Student: An isoleucine on a loop of the target is touched by both chains of this antibody Fv. The target is Clostridium ribosomal protein L13, or possibly one domain of it.

Target sequence: MSNDVNIILEKIKMSPKVRSGNDLIVVLSSNAVKLSTERFNEAVEYIWECKLVKILKVERRGIYIAKIYVDVTT

Starting design: VH: EVTLKESGPALVKPTQTLTLTCTFSGFSLSSIPVGVGWIRQPPGKALEWLANIEYDGNKEYNPSLKNRLTISKDTSKNQVVLTMTNMDPVDTATYYCARETVKGLDVWGQGTMVTVSS VL: DIQMTQSPSSLSASVGDRVTITCLASEDIDGKLAWYQQKPGKAPKLLIYAADTLQSGVPSRFSGSGSGTDYTLTISSLQPEDFATYYCQQLINYPLTFGGGTKVEIK

The two are predicted to dock like this:
């Protein structure tokens, strides 16, 4: 597990949670971590592929993921 | 190993609808944040981006062709389908599909030549 | 739409020459640019992504640089196998526009 992945996972844990219906959600912007766009996107791909957290959706600028919506319910 | 392959008719008459299928292997368009794009190239001319579909179903189209293009995916078959309506001889080109990642279009199919002629 | 103006449209050079190709974006693309190589009759191949990072398996004689609107692909010592057309593409805004291409011919 790369250092970039750990940075994102720790940021999710420390982020404000927002209730949406029955779900508890963290919205994480790429700007909230000190990673380049490319490093953020590659780390998010790994997190998603390995199912390290449940990503509900993403927002993009061009081909690049700019925000992730993470389900942290429970 | 990641591969993509385009299939469809080599010859289409003007006004007909072109349907192209991209069949891919080595990745899934449902569980990781990647996409598949379509690009065309008229003989001797530059590449032109047509459309993208992402793992989450998000779709983007070249606005100069927006009313003519429809992109869809069948994740169970590892396929992406592009339709283009009202074909014209100026649409004669090689059509490519390619995988889109953070690096851009990192793996391309071999392309399929589509000729639009009476 | 972001327009990508590539220059020159073609060039001829000798084996061993340093070759420079430029790509000018109509607005700031923040280094979100890829370079592709296309040999006759073949699909394009990704060479460089994020303006300056070599794709795996690409020879080190290829390099990319630039920022903002101005980007450059350099081949430090042209080889016979580098005869091809080169394209840039911006990836920051849809539509994902390509440059017009630069055809490199070996003398």
């Amino acid at each position: 597990m790369s250092n970039d992945v750990n940075i994102i996972l720790e940021k999710i844990k420390m982020s404000p949670k927002v209730r949406s219906g029955n779900d508890l959600i963290v919205v994480l912007s790429s700007n909230a971590v000190k990673l380049s766009t490319e490093r953020f996107n590659e780390a998010v791909e790994y997190i998603w592929e390995c199912k390290l957290v449940k990503i509900l959706k993403v927002e993009r600028r061009g081909i690049y993921i700019a925000k992730i919506y993470v389900d942290v319910t429970t | 190993e990641v591969t993509l392959k385009e299939s469809g008719p080599a010859l289409v008459k003007p006004t007909q609808t072109l349907t192209l299928t991209c069949t891919f292997s080595g990745f899934s368009l449902s569980s990781i944040p990647v996409g598949v794009g379509w690009i065309r190239q008229p003989p001797g001319k530059a590449l032109e981006w047509l459309a993208n579909i992402e793992y989450d179903g998000n779709k983007e189209y070249n606005p100069s062709l927006k009313n003519r293009l429809t992109i869809s995916k069948d994740t169970s078959k590892n396929q992406v389908v592009l339709t283009m309506t009202n074909m014209d001889p100026v649409d004669t080109a090689t059509y490519y599909c390619a995988r889109e990642t953070v690096k851009g279009l990192d793996v391309w199919g071999q392309g399929t030549m589509v000729t639009v002629s009476s | 739409d972001i327009q990508m103006t590539q220059s020159p449209s073609s060039l001829s050079a000798s084996v061993g020459d340093r070759v420079t190709i430029t790509c000018l974006a109509s607005e700031d693309i923040d280094g979100k640019l890829a370079w592709y190589q296309q040999k006759p009759g073949k699909a394009p191949k990704l060479l460089i992504y994020a303006a300056d990072t070599l794709q795996s398996g690409v020879p080190s004689r290829f390099s990319g640089s630039g920022s903002g609107t101005d980007y450059t692909l350099t081949i430090s010592s042209l080889q016979p196998e580098d005869f091809a057309t080169y394209y840039c593409q911006q990836l920051i805004n849809y539509p994902l526009t390509f440059g017009g291409g630069t055809k490199v011919e070996i003398k």

How should I read the variants?

Tutor: All structures and outcomes here are computed predictions, not measurements, and real binding may differ. Each variant is compared with the working design, the best so far. HC and LC mark the binder's heavy and light chains, each numbered sequentially.

Student: What does HC T101F do in CDR-H3?

Tutor: It is predicted to destabilize the complex. HC Thr101 only grazes the target's loop isoleucine, Ile63. The phenylalanine variant has no reliable pose, so crowding by the ring is only a guess.

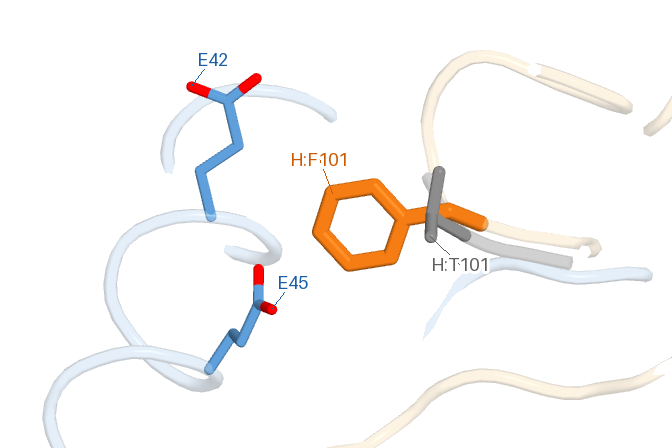
HC T101F near target Glu42 and Glu45, with the old side chain gray, the new one orange and target residues blue. These views use one predicted model apiece and draw its polar contacts as dashes; the text goes by what most predictions agree on, which may be fewer bonds.

Student: And HC D56G in CDR-H2?

Tutor: That is expected to reduce affinity. HC Asp56 forms a salt bridge with target Arg60. The variant cannot be placed with confidence, but losing that charge pairing is a plausible cause.

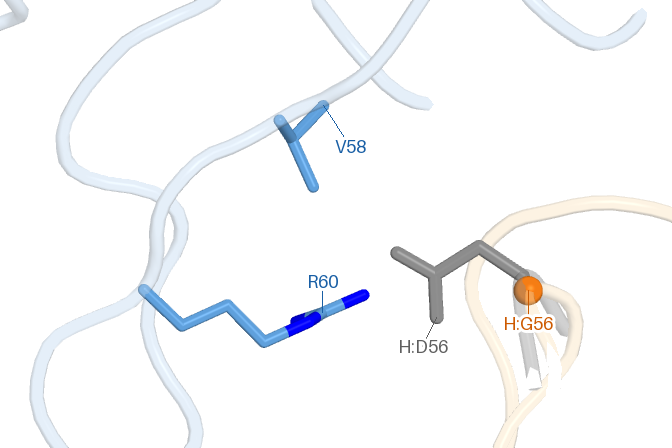
HC D56G with target Val58 and Arg60.

Student: What about LC K32A in CDR-L1?

Tutor: The prediction is a less stable complex. LC Lys32 lies against target Thr37, Glu38 and Tyr64, forming a salt bridge with Glu38. Alanine has neither the reach nor the charge, which may explain the result, though its pose is uncertain.

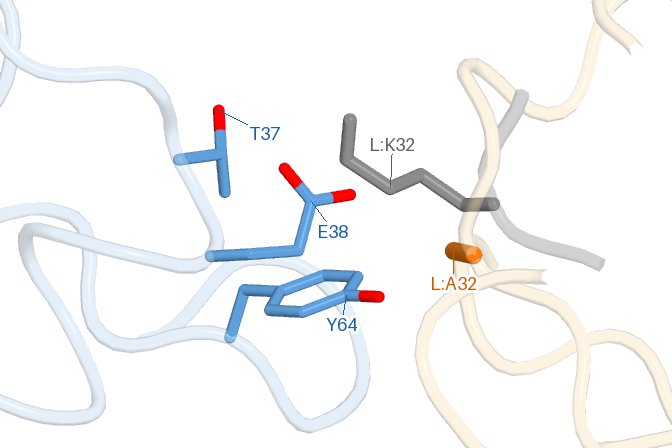
LC K32A with target Thr37, Glu38 and Tyr64.

Student: How does LC A50K fare in CDR-L2?

Tutor: Affinity is expected to fall. LC Ala50 rests against target Glu38. Lysine could in principle pair with that acid, but no dependable pose emerges; perhaps it is too long for the space.

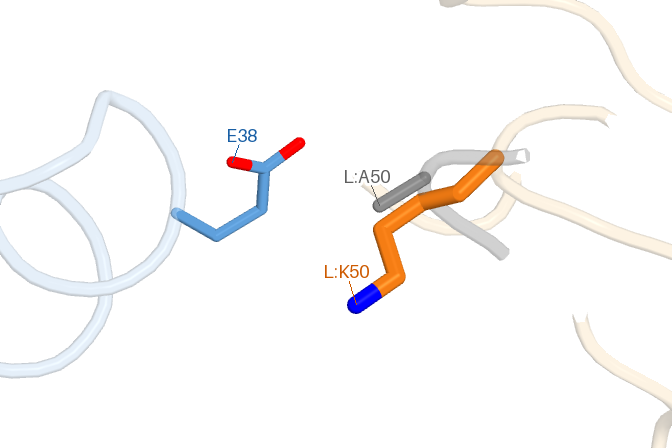
LC A50K with target Glu38.

Student: What happens with LC K32S?

Tutor: It is predicted to destabilize the complex, and the binding geometry is unresolved. Serine, like alanine, cannot supply the salt bridge to target Glu38, which seems to matter in this working design.

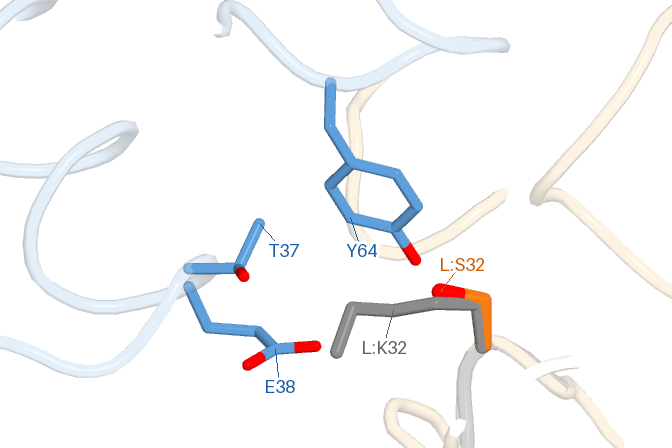
LC K32S laid onto the earlier design's pose, with target Thr37, Glu38 and Tyr64.

Student: And LC L91Y in CDR-L3?

Tutor: Reduced affinity is expected. LC Leu91 nestles against target Ile63 and Tyr64, and its backbone hydrogen-bonds to that of Ile63. A bulkier ring might disrupt this close fit, but there is no trustworthy pose to check.

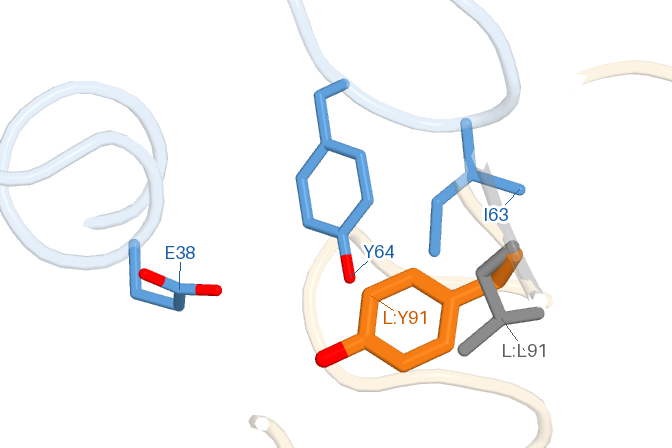
LC L91Y laid onto the earlier design's pose, with target Glu38, Ile63 and Tyr64.

Student: What of LC N93Q, in the same loop?

Tutor: Predicted affinity is about the same, so asparagine stays. LC Asn93 merely brushes target Arg61 and Gly62, and glutamine brushes only Gly62. Neither amide appears to contribute much.

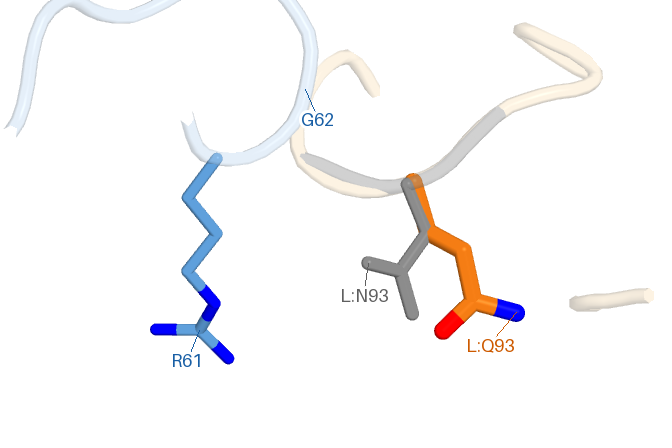
LC N93Q with target Arg61 and Gly62.

Student: What does HC Y55D do in CDR-H2?

Tutor: This replacement is predicted to destabilize the complex. HC Tyr55 leans on target Trp48 and Val58. The variant's pose is unreliable, but a short, charged aspartate probably suits that nonpolar surface poorly.

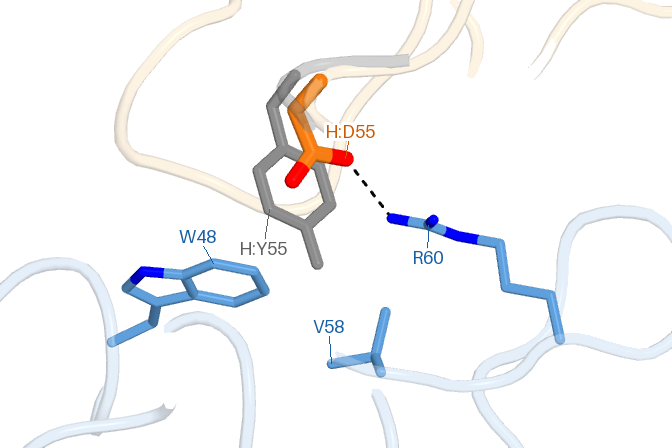
HC Y55D with target Trp48, Val58 and Arg60.

Student: How about HC G35I in CDR-H1?

Tutor: It is expected to enhance affinity and joins the working design. HC Gly35 has no consistent target contact, whereas isoleucine packs against target Arg60, whose long side chain offers hydrocarbon surface as well as charge. Filling that space seems to outweigh HC Glu100 losing its packing against target Ile63.

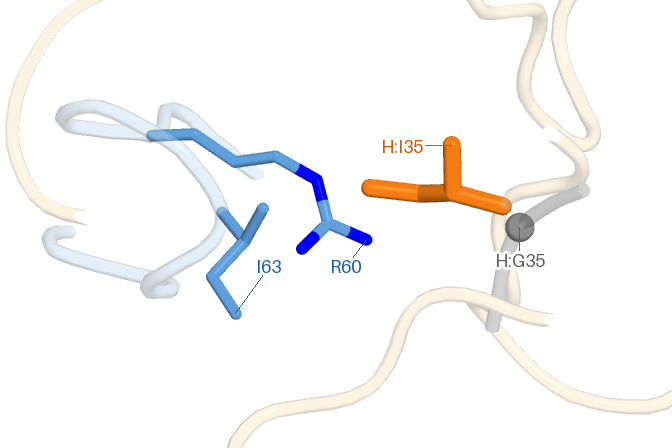
HC G35I with target Arg60 and Ile63.

Student: And HC E100I in CDR-H3?

Tutor: It is predicted to stabilize the complex greatly, and is carried forward. HC Glu100 now hardly reaches target Ile63, while isoleucine sits snugly against it. HC Ile35 also gains contact with Ile63, and HC Tyr55 with target Val58, though LC Tyr94 loses its hydrogen bond to the backbone of target Gly62. The likely benefit is that a hydrophobic target residue gets nonpolar neighbors in place of a carboxylate, which is costly to bury.

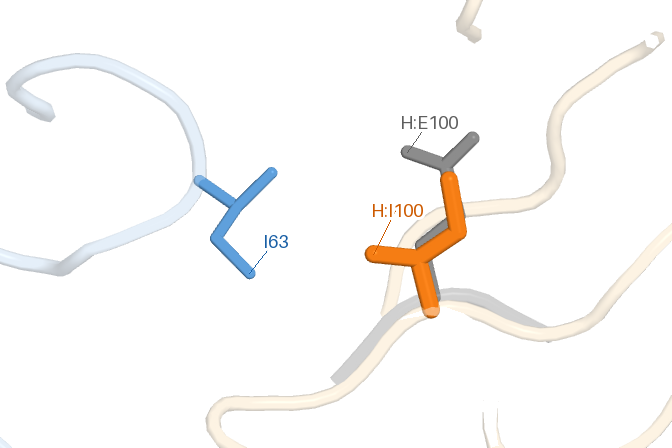
HC E100I with target Ile63.

Student: What follows from HC P33T in CDR-H1?

Tutor: Enhanced affinity is expected, so the working design takes it up. HC Pro33 contacts target Glu45, Trp48 and Ile65, with a backbone hydrogen bond to target Arg60. Threonine instead lies against target Asn41 and Glu45, hydrogen-bonding to the latter.

Its neighbors adjust too. HC Ser30 gains a backbone hydrogen bond to target Trp48, and HC Ser31 a hydrogen bond to target Glu45. HC Ile32 trades target Glu49 for Val44, while HC Tyr55 loses target Val58. Removing proline may let the loop settle along the target helix and offer hydroxyl groups to its glutamate.

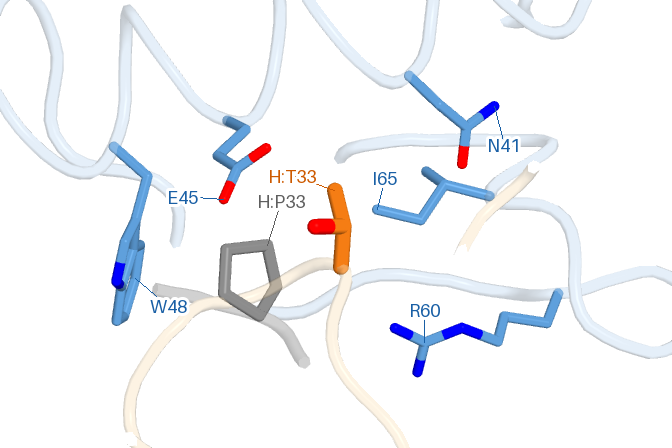
HC P33T with target Asn41, Glu45, Trp48, Arg60 and Ile65.

Student: What about HC E54D in CDR-H2?

Tutor: Predicted stability hardly changes, and glutamate is retained. HC Glu54 both packs against target Arg60 and forms a salt bridge with it. The shorter aspartate keeps only the bridge, suggesting that the extra packing matters little.

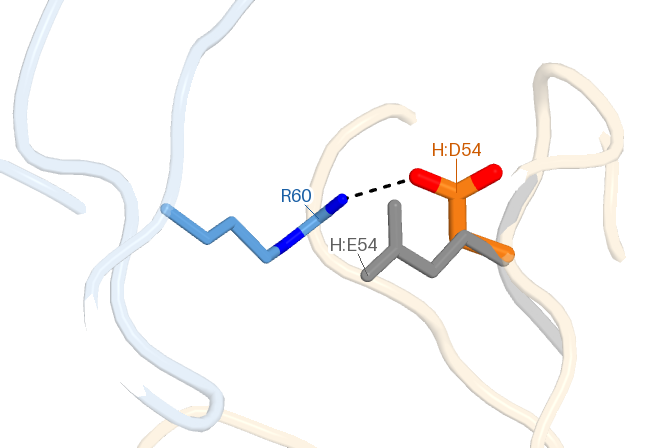
HC E54D with target Arg60.

Student: How does HC I100W compare?

Tutor: It is expected to reduce affinity, so isoleucine stays. Tryptophan still meets target Ile63, but HC Val102 loses its packing against target Glu38 and Tyr64. The large ring may push CDR-H3 out of position, implying that shape matters here alongside hydrophobicity.

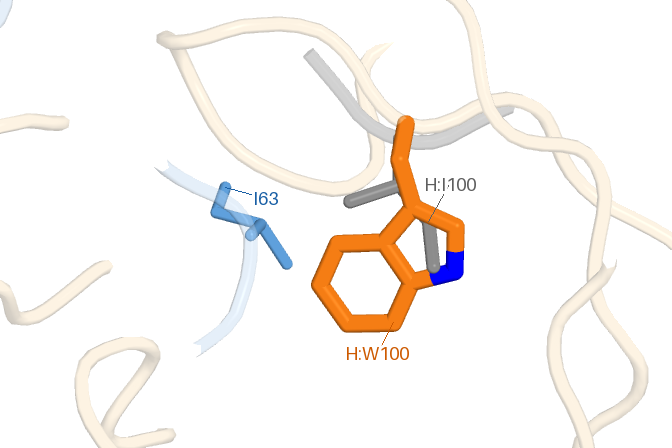
HC I100W with target Ile63.

Student: And HC S30Y in CDR-H1?

Tutor: Expected affinity stays level, and the replacement is not kept. Serine and tyrosine both hydrogen-bond to target Trp48 through the backbone, so the ring apparently adds nothing.

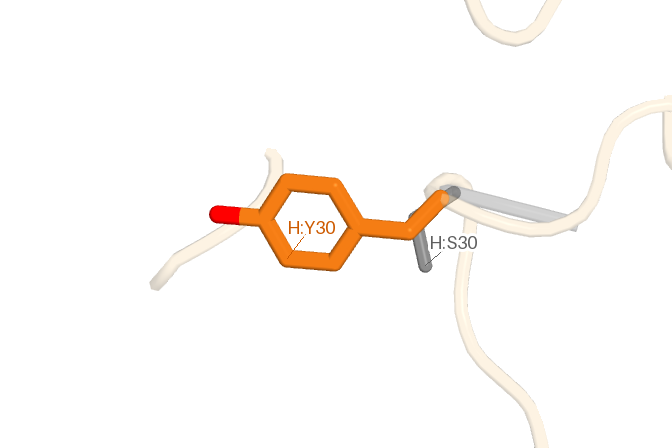
HC S30Y, with no target residue close enough to be drawn.

Student: What does LC K32G do?

Tutor: It is predicted to leave stability about unchanged, and lysine remains. In this working design, LC Lys32 hydrogen-bonds to target Thr37 and lies against Thr37 and Tyr64; glycine just skims Tyr64. Elsewhere, HC Ser31 and Thr33 gain packing against target Trp48, with Ser31 switching its hydrogen bond from target Glu45 to Trp48. HC Ser30 loses its bond to Trp48, and HC Ile32 its contact with target Val44.

Alanine and serine fare worse in the starting design, where this lysine has a salt bridge to target Glu38. That bridge is now absent, so there may be less to lose, or the HC contacts may compensate. Because the backgrounds differ, glycine cannot be ranked against those replacements.

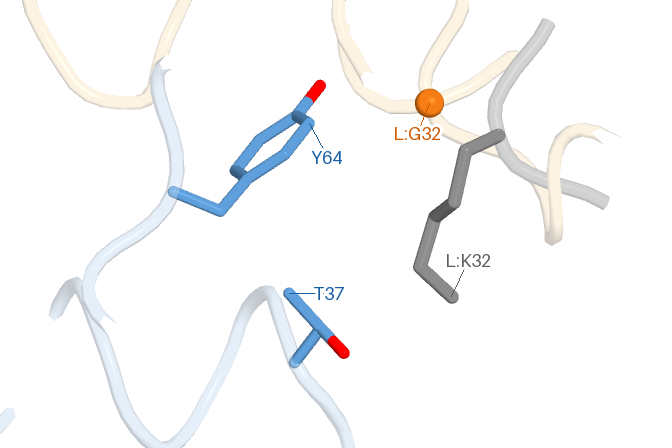
LC K32G with target Thr37 and Tyr64.

Student: What about HC I32Y in CDR-H1?

Tutor: Destabilization is predicted. HC Ile32 tucks among target Val44, Glu45, Trp48, Ile55, Val58 and Ile65. Tyrosine keeps Trp48, Ile55, Val58 and a backbone hydrogen bond to target Arg60, adding contact with target Lys57 and a hydrogen bond to the backbone of target Leu56. However, it gives up Val44, Glu45 and Ile65, and HC Ser30 and Ser31 lose their hydrogen bonds to the helix. Isoleucine probably fits this largely hydrophobic pocket better.

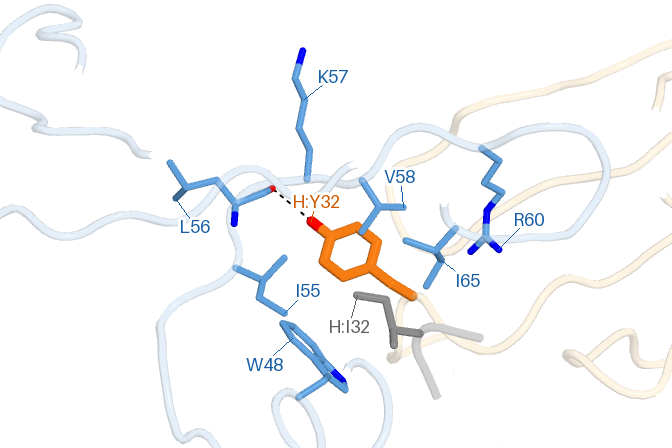
HC I32Y with target Trp48, Ile55, Leu56, Lys57, Val58, Arg60 and Ile65.

Student: And HC S30T?

Tutor: No appreciable change in affinity is expected, so serine stays. Threonine preserves the backbone hydrogen bond to target Trp48, as tyrosine does, which suggests a tolerant position.

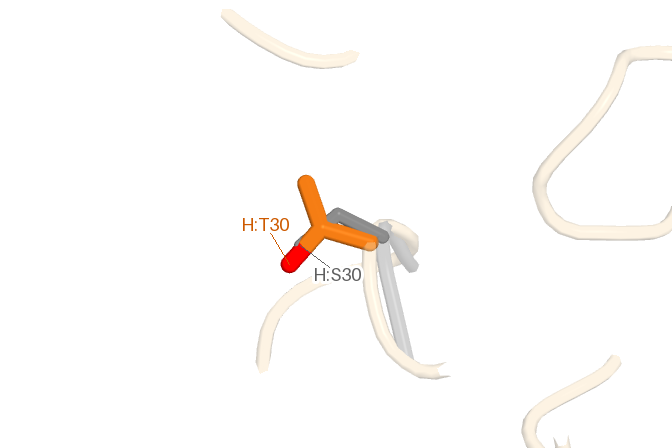
HC S30T, with no target residue near enough to be shown.

Student: Which design comes out best overall?

Tutor: The one combining HC G35I, E100I and P33T. It is predicted to form a far more stable complex than the starting design, and its interface is modelled with confidence.

Final design: VH: EVTLKESGPALVKPTQTLTLTCTFSGFSLSSITVIVGWIRQPPGKALEWLANIEYDGNKEYNPSLKNRLTISKDTSKNQVVLTMTNMDPVDTATYYCARITVKGLDVWGQGTMVTVSS VL: DIQMTQSPSSLSASVGDRVTITCLASEDIDGKLAWYQQKPGKAPKLLIYAADTLQSGVPSRFSGSGSGTDYTLTISSLQPEDFATYYCQQLINYPLTFGGGTKVEIK

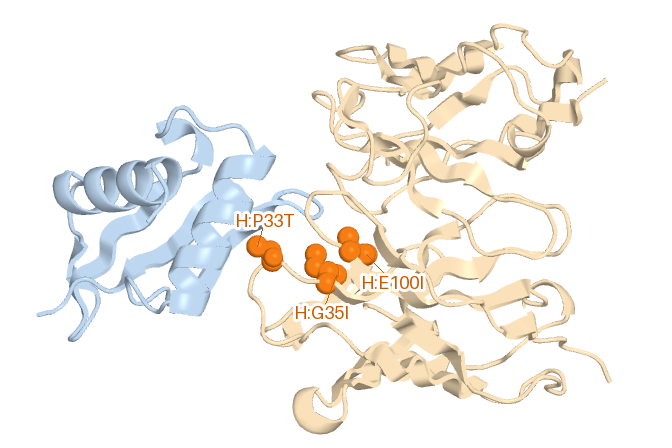
The whole final complex, with the target pale blue, the binder pale orange and side chains that differ from the start as orange spheres.

Student: So what does this target want from a binder?

Tutor: The predictions favor branched aliphatic side chains around target Ile63, supplied by HC Ile35 and Ile100 and LC Leu91 and Leu96. Backbone hydrogen bonds from LC Leu91 and Ile92 hold the same target loop. They also favor HC Ile32 in the pocket between helix and strands, HC Tyr55 against target Trp48, and small hydroxyl residues, HC Thr33 and Ser31, facing target Glu45. Target Arg60 pairs with either acid at HC position 54.

The predictions disfavor large rings at HC positions 32, 100 and 101 and LC position 91, acids at HC positions 55 and 100, and lysine at LC position 50. Trimming HC Asp56 or LC Lys32 is costly in the starting design, though the lysine looks dispensable in the final one. HC position 30 and LC position 93 tolerate the replacements tried, with no predicted gain.